# Nanobody substitutions against a Rieske domain-containing protein

The target is a Rieske domain-containing protein from Bacillaceae.

Target sequence: MSEMKKLGNIKDLIEGELFTYFVDNSSIAVTKIGESVFAIENLCSHAKCNLDEGLIEEETVVCPCHGAVFDLHTGDPLNPPATKPIKIFQVSISGEELYIKL

Starting nanobody, numbered sequentially along the chain: QVQLQESGGGLVQAGGSLRLTCALSERISDFKKLGWFRQPPGKEREFVASLLVLIDRTHYTDSVKGRFTISRDNAENTLYLQMNSLKTEDTAVYYCAAVGRGTRYGGNQYSYWGQGTQVTVSS

The predicted pose of the binder on its target:
């Protein structure tokens, strides 16, 4: 049974920037955009690059290696060269505390 | 240990320019992000600008877009903040900061900070 794991405080996030958390041996990149918090696996499905070193554009992430774009809501690739989705994770906010379900 | 040291602060008239420098004790390639933050008098420290080291892309808080430029010099291990068209509300202590690459150099947040340099913009 999966449980919610504590990530940290929402005040540590910067609008439109990704920050990586290591939870149960998973590398998870987290950002906030407006009122939404998004969590994705940090590894690009195409090129084994870290997505937290890439760019956030609107509600997508651009992989730094070959420019693969993934939807932050679904993890789906939006352009070549990526053809496989990345994992996304549910994040909940309690007060200022962030929790993630793996 | 990782050390960051800011310089270049001072007193400047509104409308003027100032260039801040941050000397890093480690190679810039050892970091994922480099950034500038500021703490205005009586307020909490706030984000100003950042640079993604791998792809050399920049991000700015809205109030400084078009006026401030973050840049770096890898050979000198130096981060810069060029501040143009300064306003009195830009008055603050300015800090450079960095996010380390891998587990050796830090956590998942800005973990390395300078001591700060004062910028005062007079009307």
């Amino acid at each position: 049974m999966s449980e919610m794991k504590k990530l940290g405080n929402i005040k540590d996030l910067i609008e439109g920037e990704l920050f990586t958390y290591f939870v149960d041996n998973s590398s998870i990149a987290v950002t906030k955009i407006g009122e939404s918090v998004f969590a994705i696996e940090n590894l690009c499905s195409h090129a084994k690059c870290n997505l937290d070193e890439g760019l956030i554009e609107e509600e997508t992430v651009v992989c730094p290696c070959h420019g693969a774009v993934f939807d932050l809501h679904t993890g789906d690739p939006l352009n070549p060269p990526a053809t496989k989705p990345i994992k996304i994770f549910q994040v909940s906010i309690s007060g200022e505390e962030l929790y993630i379900k793996l | 240990q990782v050390q960051l040291q800011e310089s270049g602060g001072g007193l400047v008239q509104a409308g003027g320019s100032l260039r801040l420098t941050c000397a890093l004790s480690e190679r810039i390639s050892d970091f994922k992000k480099l950034g500038w933050f500021r703490q205005p008098p009586g307020k909490e420290r706030e984000f100003v600008a950042s640079l993604l080291v791998l792809i050399d892309r920049t991000h700015y808080t809205d109030s400084v877009k078009g006026r401030f430029t973050i840049s770096r010099d890898n050979a000198e291990n130096t981060l810069y903040l060029q501040m143009n068209s300064l306003k009195t509300e830009d008055t603050a202590v300015y800090y450079c900061a960095a996010v380390g690459r891998g587990t050796r150099y830090g956590g998942n947040q800005y973990s390395y900070w300078g001591q700060g340099t004062q910028v005062t913009v007079s009307s």

All structures and binding outcomes described here are computed, and none has been measured.

## 1. Y110→T

The first variant changes the nanobody's CDR3 with Y110→T, which is expected to reduce affinity sharply. Y110 rests against target I14 and F19, whereas the threonine variant cannot be placed reliably on the target. A short, polar side chain probably cannot cover these two hydrophobic residues as an aromatic ring does. The starting design remains the baseline for comparison.

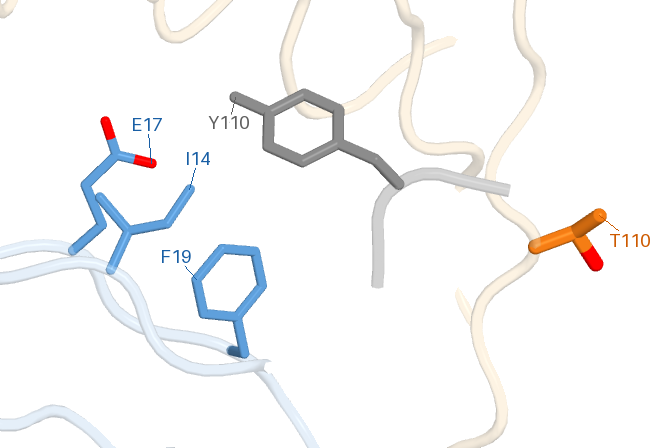
Y110→T laid onto the earlier design's pose, with the old side chain gray, the new one orange, and target I14, E17 and F19 blue. Only one of the repeated predictions is pictured each time, with dashes for its possible hydrogen bonds; the text follows the consensus of the predictions, so the two can differ.

## 2. R57→K

In CDR2, R57→K is expected to leave affinity about the same. The arginine lies against target L55, which lysine only grazes. Both side chains are long, flexible and positively charged, so those shared properties may matter more than close contact with the leucine. The baseline keeps R57.

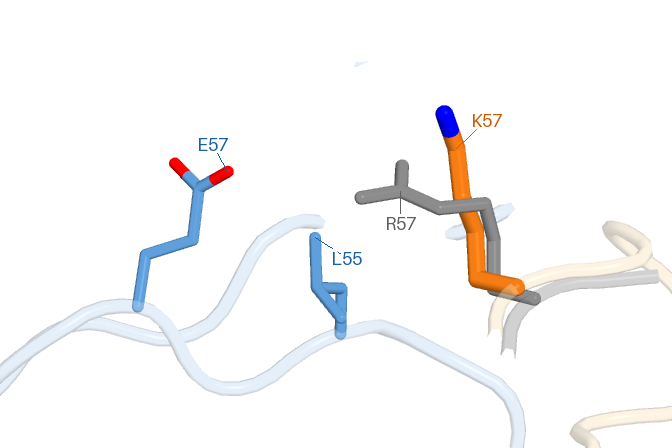
R57→K beside target L55 and E57.

## 3. N108→P

Little change in affinity is predicted for N108→P in CDR3. The asparagine sits against target T20, and proline meets the next residue of that strand, Y21. One contact appears to replace another of similar worth, and the substitution is not carried forward.

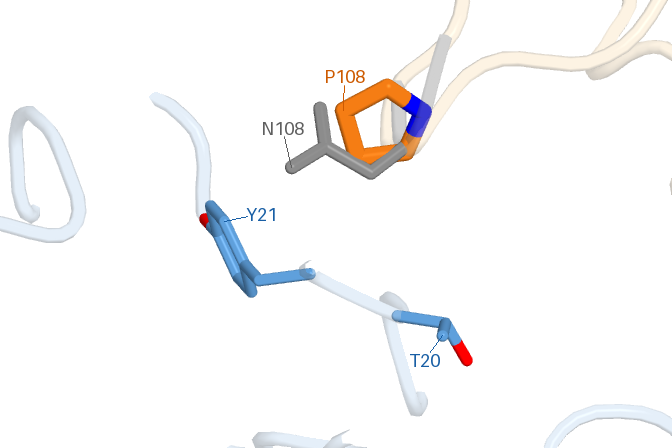
N108→P with target T20 and Y21.

## 4. R57→F and G107→P

This variant pairs R57→F in CDR2 with G107→P in CDR3 and is expected to reduce affinity. Phenylalanine preserves the contact with target L55 but removes a positive charge, and nearby binder H59 stops resting on target E17. Neither glycine nor proline at 107 touches the target consistently. The cost cannot be assigned to either substitution from this variant alone, and both are dropped.

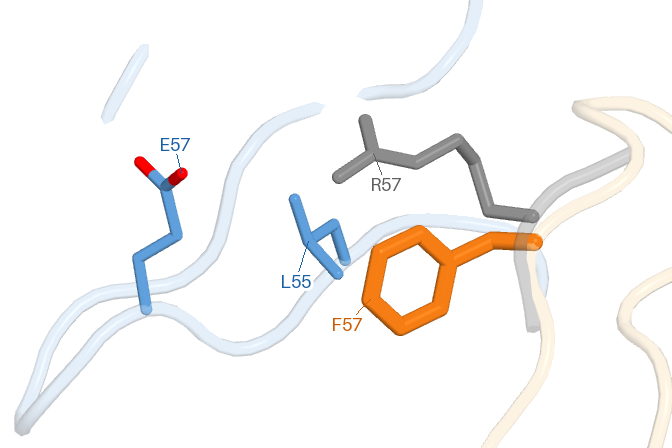
R57→F near target L55 and E57.

## 5. L54→I and R57→K

Together, the CDR2 substitutions L54→I and R57→K are expected to reduce affinity. Binder L54 fits against target E53 and P64, while isoleucine only brushes E53. K57 again makes scant contact with target L55. New contacts from binder I55 to target L55 and from binder N108 to target F22 do not compensate.

Since R57→K alone is about neutral, L54→I is the likelier cause, perhaps because branching closer to the backbone puts P64 out of reach. The baseline is unchanged.

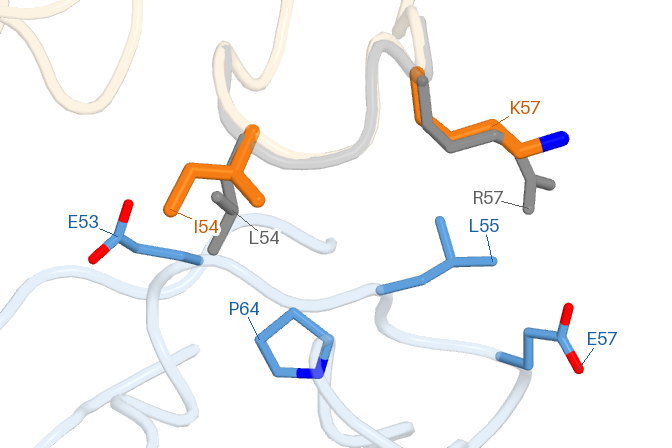
L54→I and R57→K among target E53, L55, E57 and P64.

## 6. Q109→Y

Affinity is expected to fall with Q109→Y in CDR3. Glutamine and tyrosine both lie against target F19, so the larger ring gains no new partner. Pairing two aromatic residues can be favorable, and the contacts do not explain the loss here. Q109 stays.

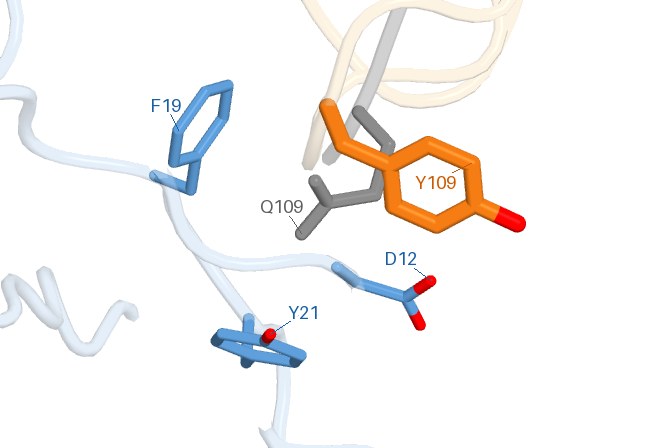
Q109→Y with target D12, F19 and Y21.

## 7. R57→I

The CDR2 substitution R57→I is expected to reduce affinity. Isoleucine keeps only a glancing contact with target L55, and binder F47 and H59 both lose their packing against target E17. Lysine also loosens the L55 contact, yet at no apparent cost, which suggests that the missing charge or reach is the problem. The variant is set aside.

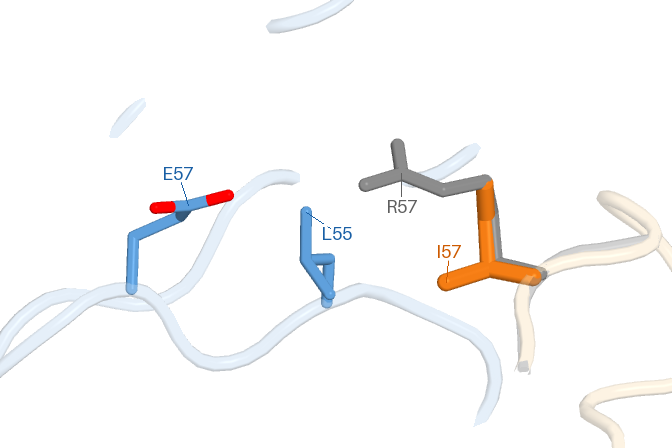
R57→I alongside target L55 and E57.

## 8. H59→Y

For H59→Y, also in CDR2, a large reduction in affinity is expected. Histidine hydrogen-bonds to the backbone of target E15 and leans on E17. With tyrosine, no dependable binding arrangement emerges. A backbone hydrogen bond demands a particular distance and angle, which the longer tyrosine may be unable to meet. The baseline retains H59.

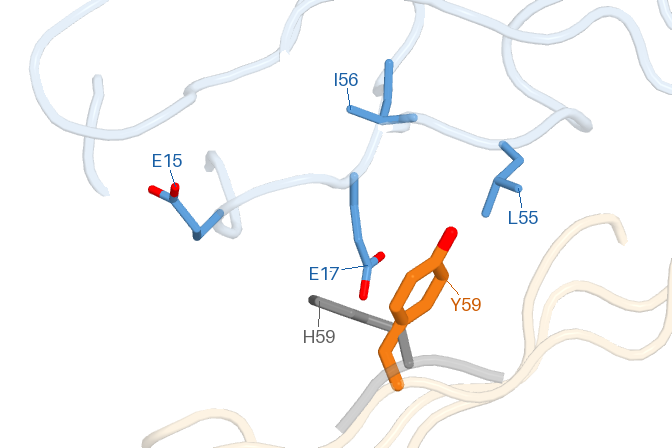
H59→Y with target E15, E17, L55 and I56.

## 9. K33→R and G107→P

Combining K33→R in CDR1 with G107→P in CDR3 leaves expected affinity essentially unchanged. Like lysine, R33 forms a salt bridge with target E17 and a hydrogen bond to the L18 backbone. Its broad guanidinium group also bonds to the backbone of target D52, and the side chain presses against E17. P107 meets target Y21, where glycine has no stable partner.

The added contacts bring no net predicted gain, possibly because proline constrains the loop unfavorably. The pair is not adopted.

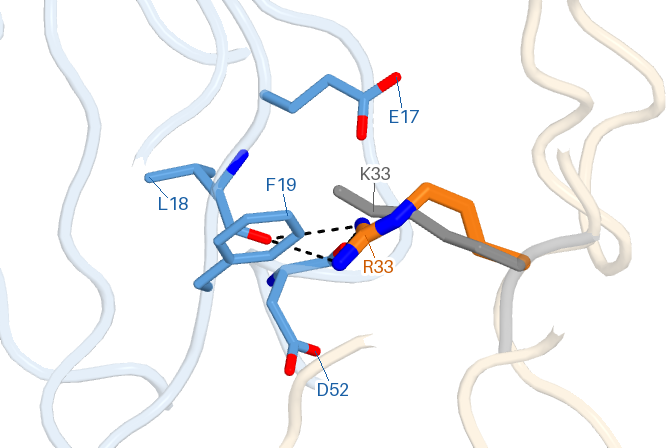
K33→R amid target E17, L18, F19 and D52.

## 10. K33→R and G106→P

Here K33→R comes with G106→P in CDR3, and the variant is expected to enhance affinity. R33 again keeps lysine's interactions while adding packing against target E17 and a hydrogen bond to the D52 backbone. Position 106 has no lasting target contact before or after.

Arginine makes the same contacts as in the previous variant, so the placement of the proline seems to matter. At 106 it may steady a useful loop shape, although neither substitution is tested alone. Both enter the new baseline.

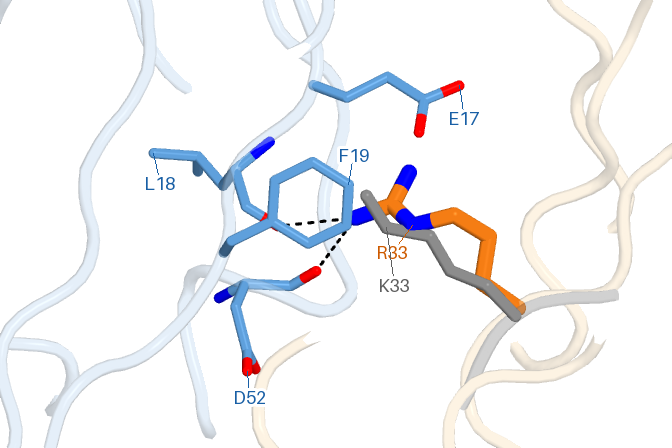
K33→R, shown with target E17, L18, F19 and D52.

## 11. R57→F

Made alone on the updated baseline, R57→F is expected to reduce affinity. In this background, the CDR2 arginine both touches target L55 and forms a salt bridge with target E57. Phenylalanine keeps only the nonpolar contact. Binder L52 also loses target L55, and binder H59 loses a hydrogen bond to E17. Arginine thus appears to supply a charge partner while supporting its neighbors, and it stays.

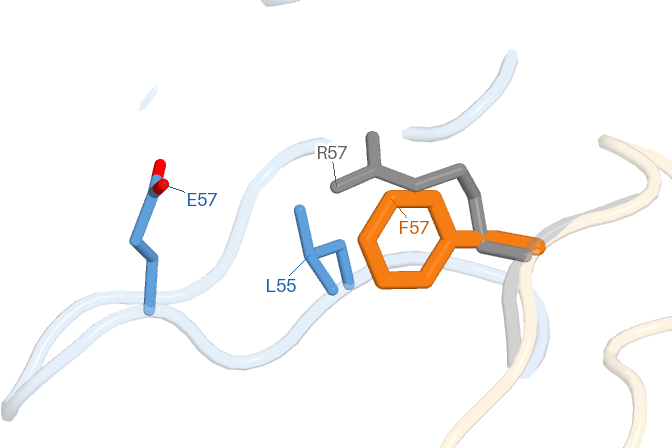
R57→F next to target L55 and E57.

## 12. K32→H

The CDR1 substitution K32→H is expected to reduce affinity greatly. Lysine lies along target D52 and E53, both helical residues, and makes a salt bridge with D52. The histidine variant yields no trustworthy model of the complex. Being shorter and mostly uncharged at neutral pH, histidine is probably a poor partner for this acidic patch. K32 is retained.

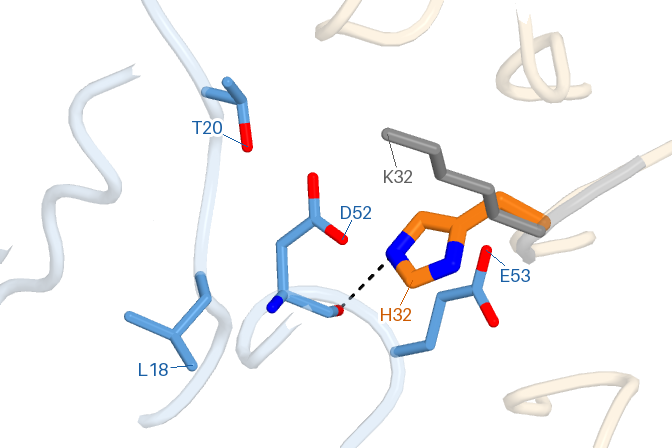
K32→H with target L18, T20, D52 and E53.

## 13. I55→M

Enhanced affinity is expected from I55→M in CDR2. Isoleucine contacts target G54 and P64, and methionine keeps both while also reaching target L55. Its longer, unbranched side chain can plausibly follow this nonpolar surface more closely. M55 joins R33 and P106 in the baseline.

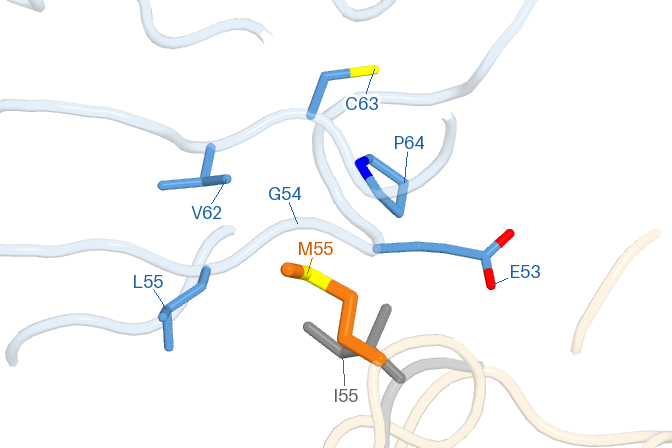
I55→M among target E53, G54, L55, V62, C63 and P64.

## 14. R57→F

With M55 now nearby in CDR2, R57→F is once more expected to reduce affinity. The ring maintains contact with target L55 but gives up the salt bridge to target E57. Binder H59 loses both its contact with target G16 and its hydrogen bond to E17. The repeated result suggests that hydrophobic contact cannot replace a flexible, positive side chain here. The baseline stands.

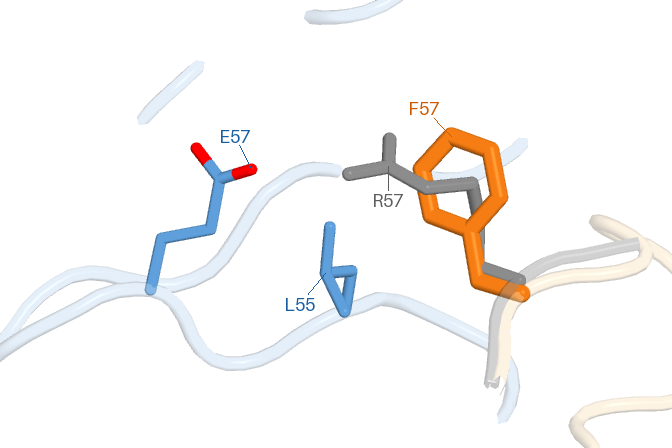
R57→F, shown with target L55 and E57.

## 15. S50→G

Removing a CDR2 side chain through S50→G is expected to reduce affinity. The serine hydroxyl hydrogen-bonds to target E17, which glycine hardly reaches. Binder R33 gains contact with target F19, while binder H59 loses target G16. The missing hydrogen bond is a likely cause, though glycine's added flexibility could contribute. S50 is kept.

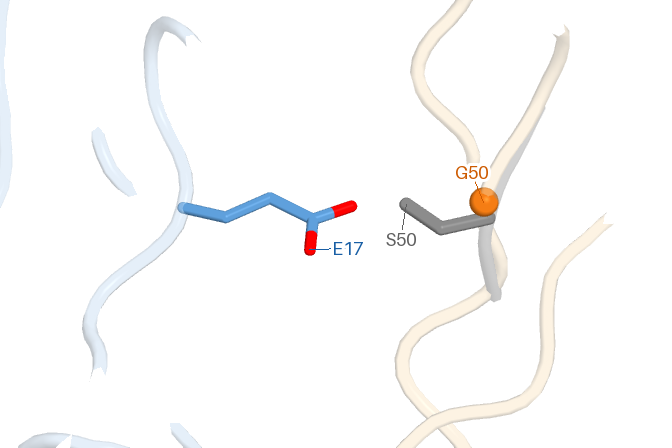
S50→G beside target E17.

## 16. V99→I

In CDR3, V99→I is expected to enhance affinity. Valine has no consistent target contact, and isoleucine, one carbon larger, just grazes target F19. Meanwhile, binder Q109 loses its contact with F19, and binder Y110 loses target I14. These changes do not readily explain the gain, which might come from better packing within the nanobody. The substitution is carried forward.

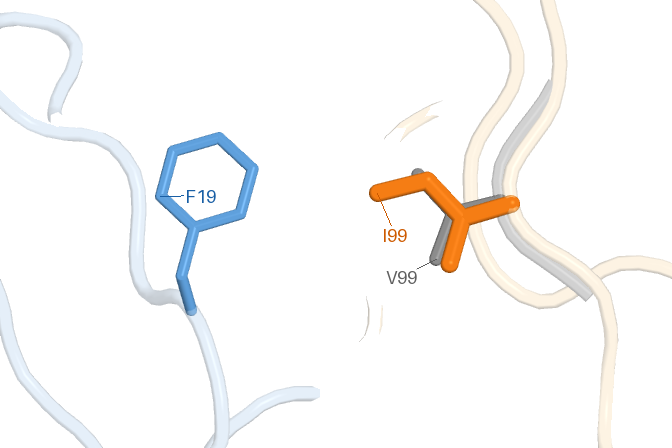
V99→I near target F19.

## The final design and what the target favors

The best design carries K33→R, I55→M, V99→I and G106→P, which together are expected to enhance affinity greatly over the starting nanobody. Its interface is modelled with confidence.

Final sequence: QVQLQESGGGLVQAGGSLRLTCALSERISDFKRLGWFRQPPGKEREFVASLLVLMDRTHYTDSVKGRFTISRDNAENTLYLQMNSLKTEDTAVYYCAAIGRGTRYPGNQYSYWGQGTQVTVSS

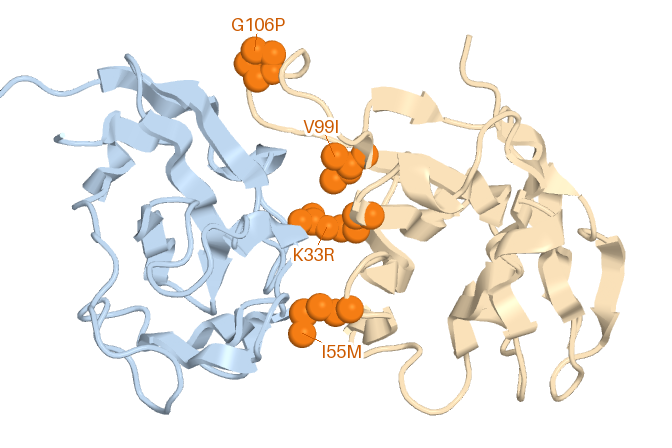
The whole final complex, with the target pale blue, the binder pale orange, and side chains that differ from the start as orange spheres.

The predictions favor long, positive side chains opposite the target's acidic residues. Binder K32 pairs with target D52, R33 with E17, R57 with E57, and R101 with E53. Target E17 is also a hub for hydrogen bonds, accepting them from binder S50, H59 and Y110 in the final model. A small hydroxyl group suits binder position 50, while histidine at 59 and arginine at 33 also engage the target backbone.

Nonpolar contacts appear to depend on shape. The models favor leucine at binder position 54 against target P64, flexible methionine at 55 across target G54, L55, V62 and P64, and tyrosine at 110 against target F19. Binder L52 meets target L55, and framework F37 and F47 cover target I14, though these three, like R101, are never varied. CDR3 benefits from isoleucine at 99 and from proline at 106 in combination with R33, despite little or no direct contact at 99 and 106.

The predictions argue most strongly against histidine at binder position 32, tyrosine at 59 and threonine at 110. They also disfavor phenylalanine or isoleucine in place of the charge at 57, glycine at 50, tyrosine at 109 and, probably, isoleucine at 54.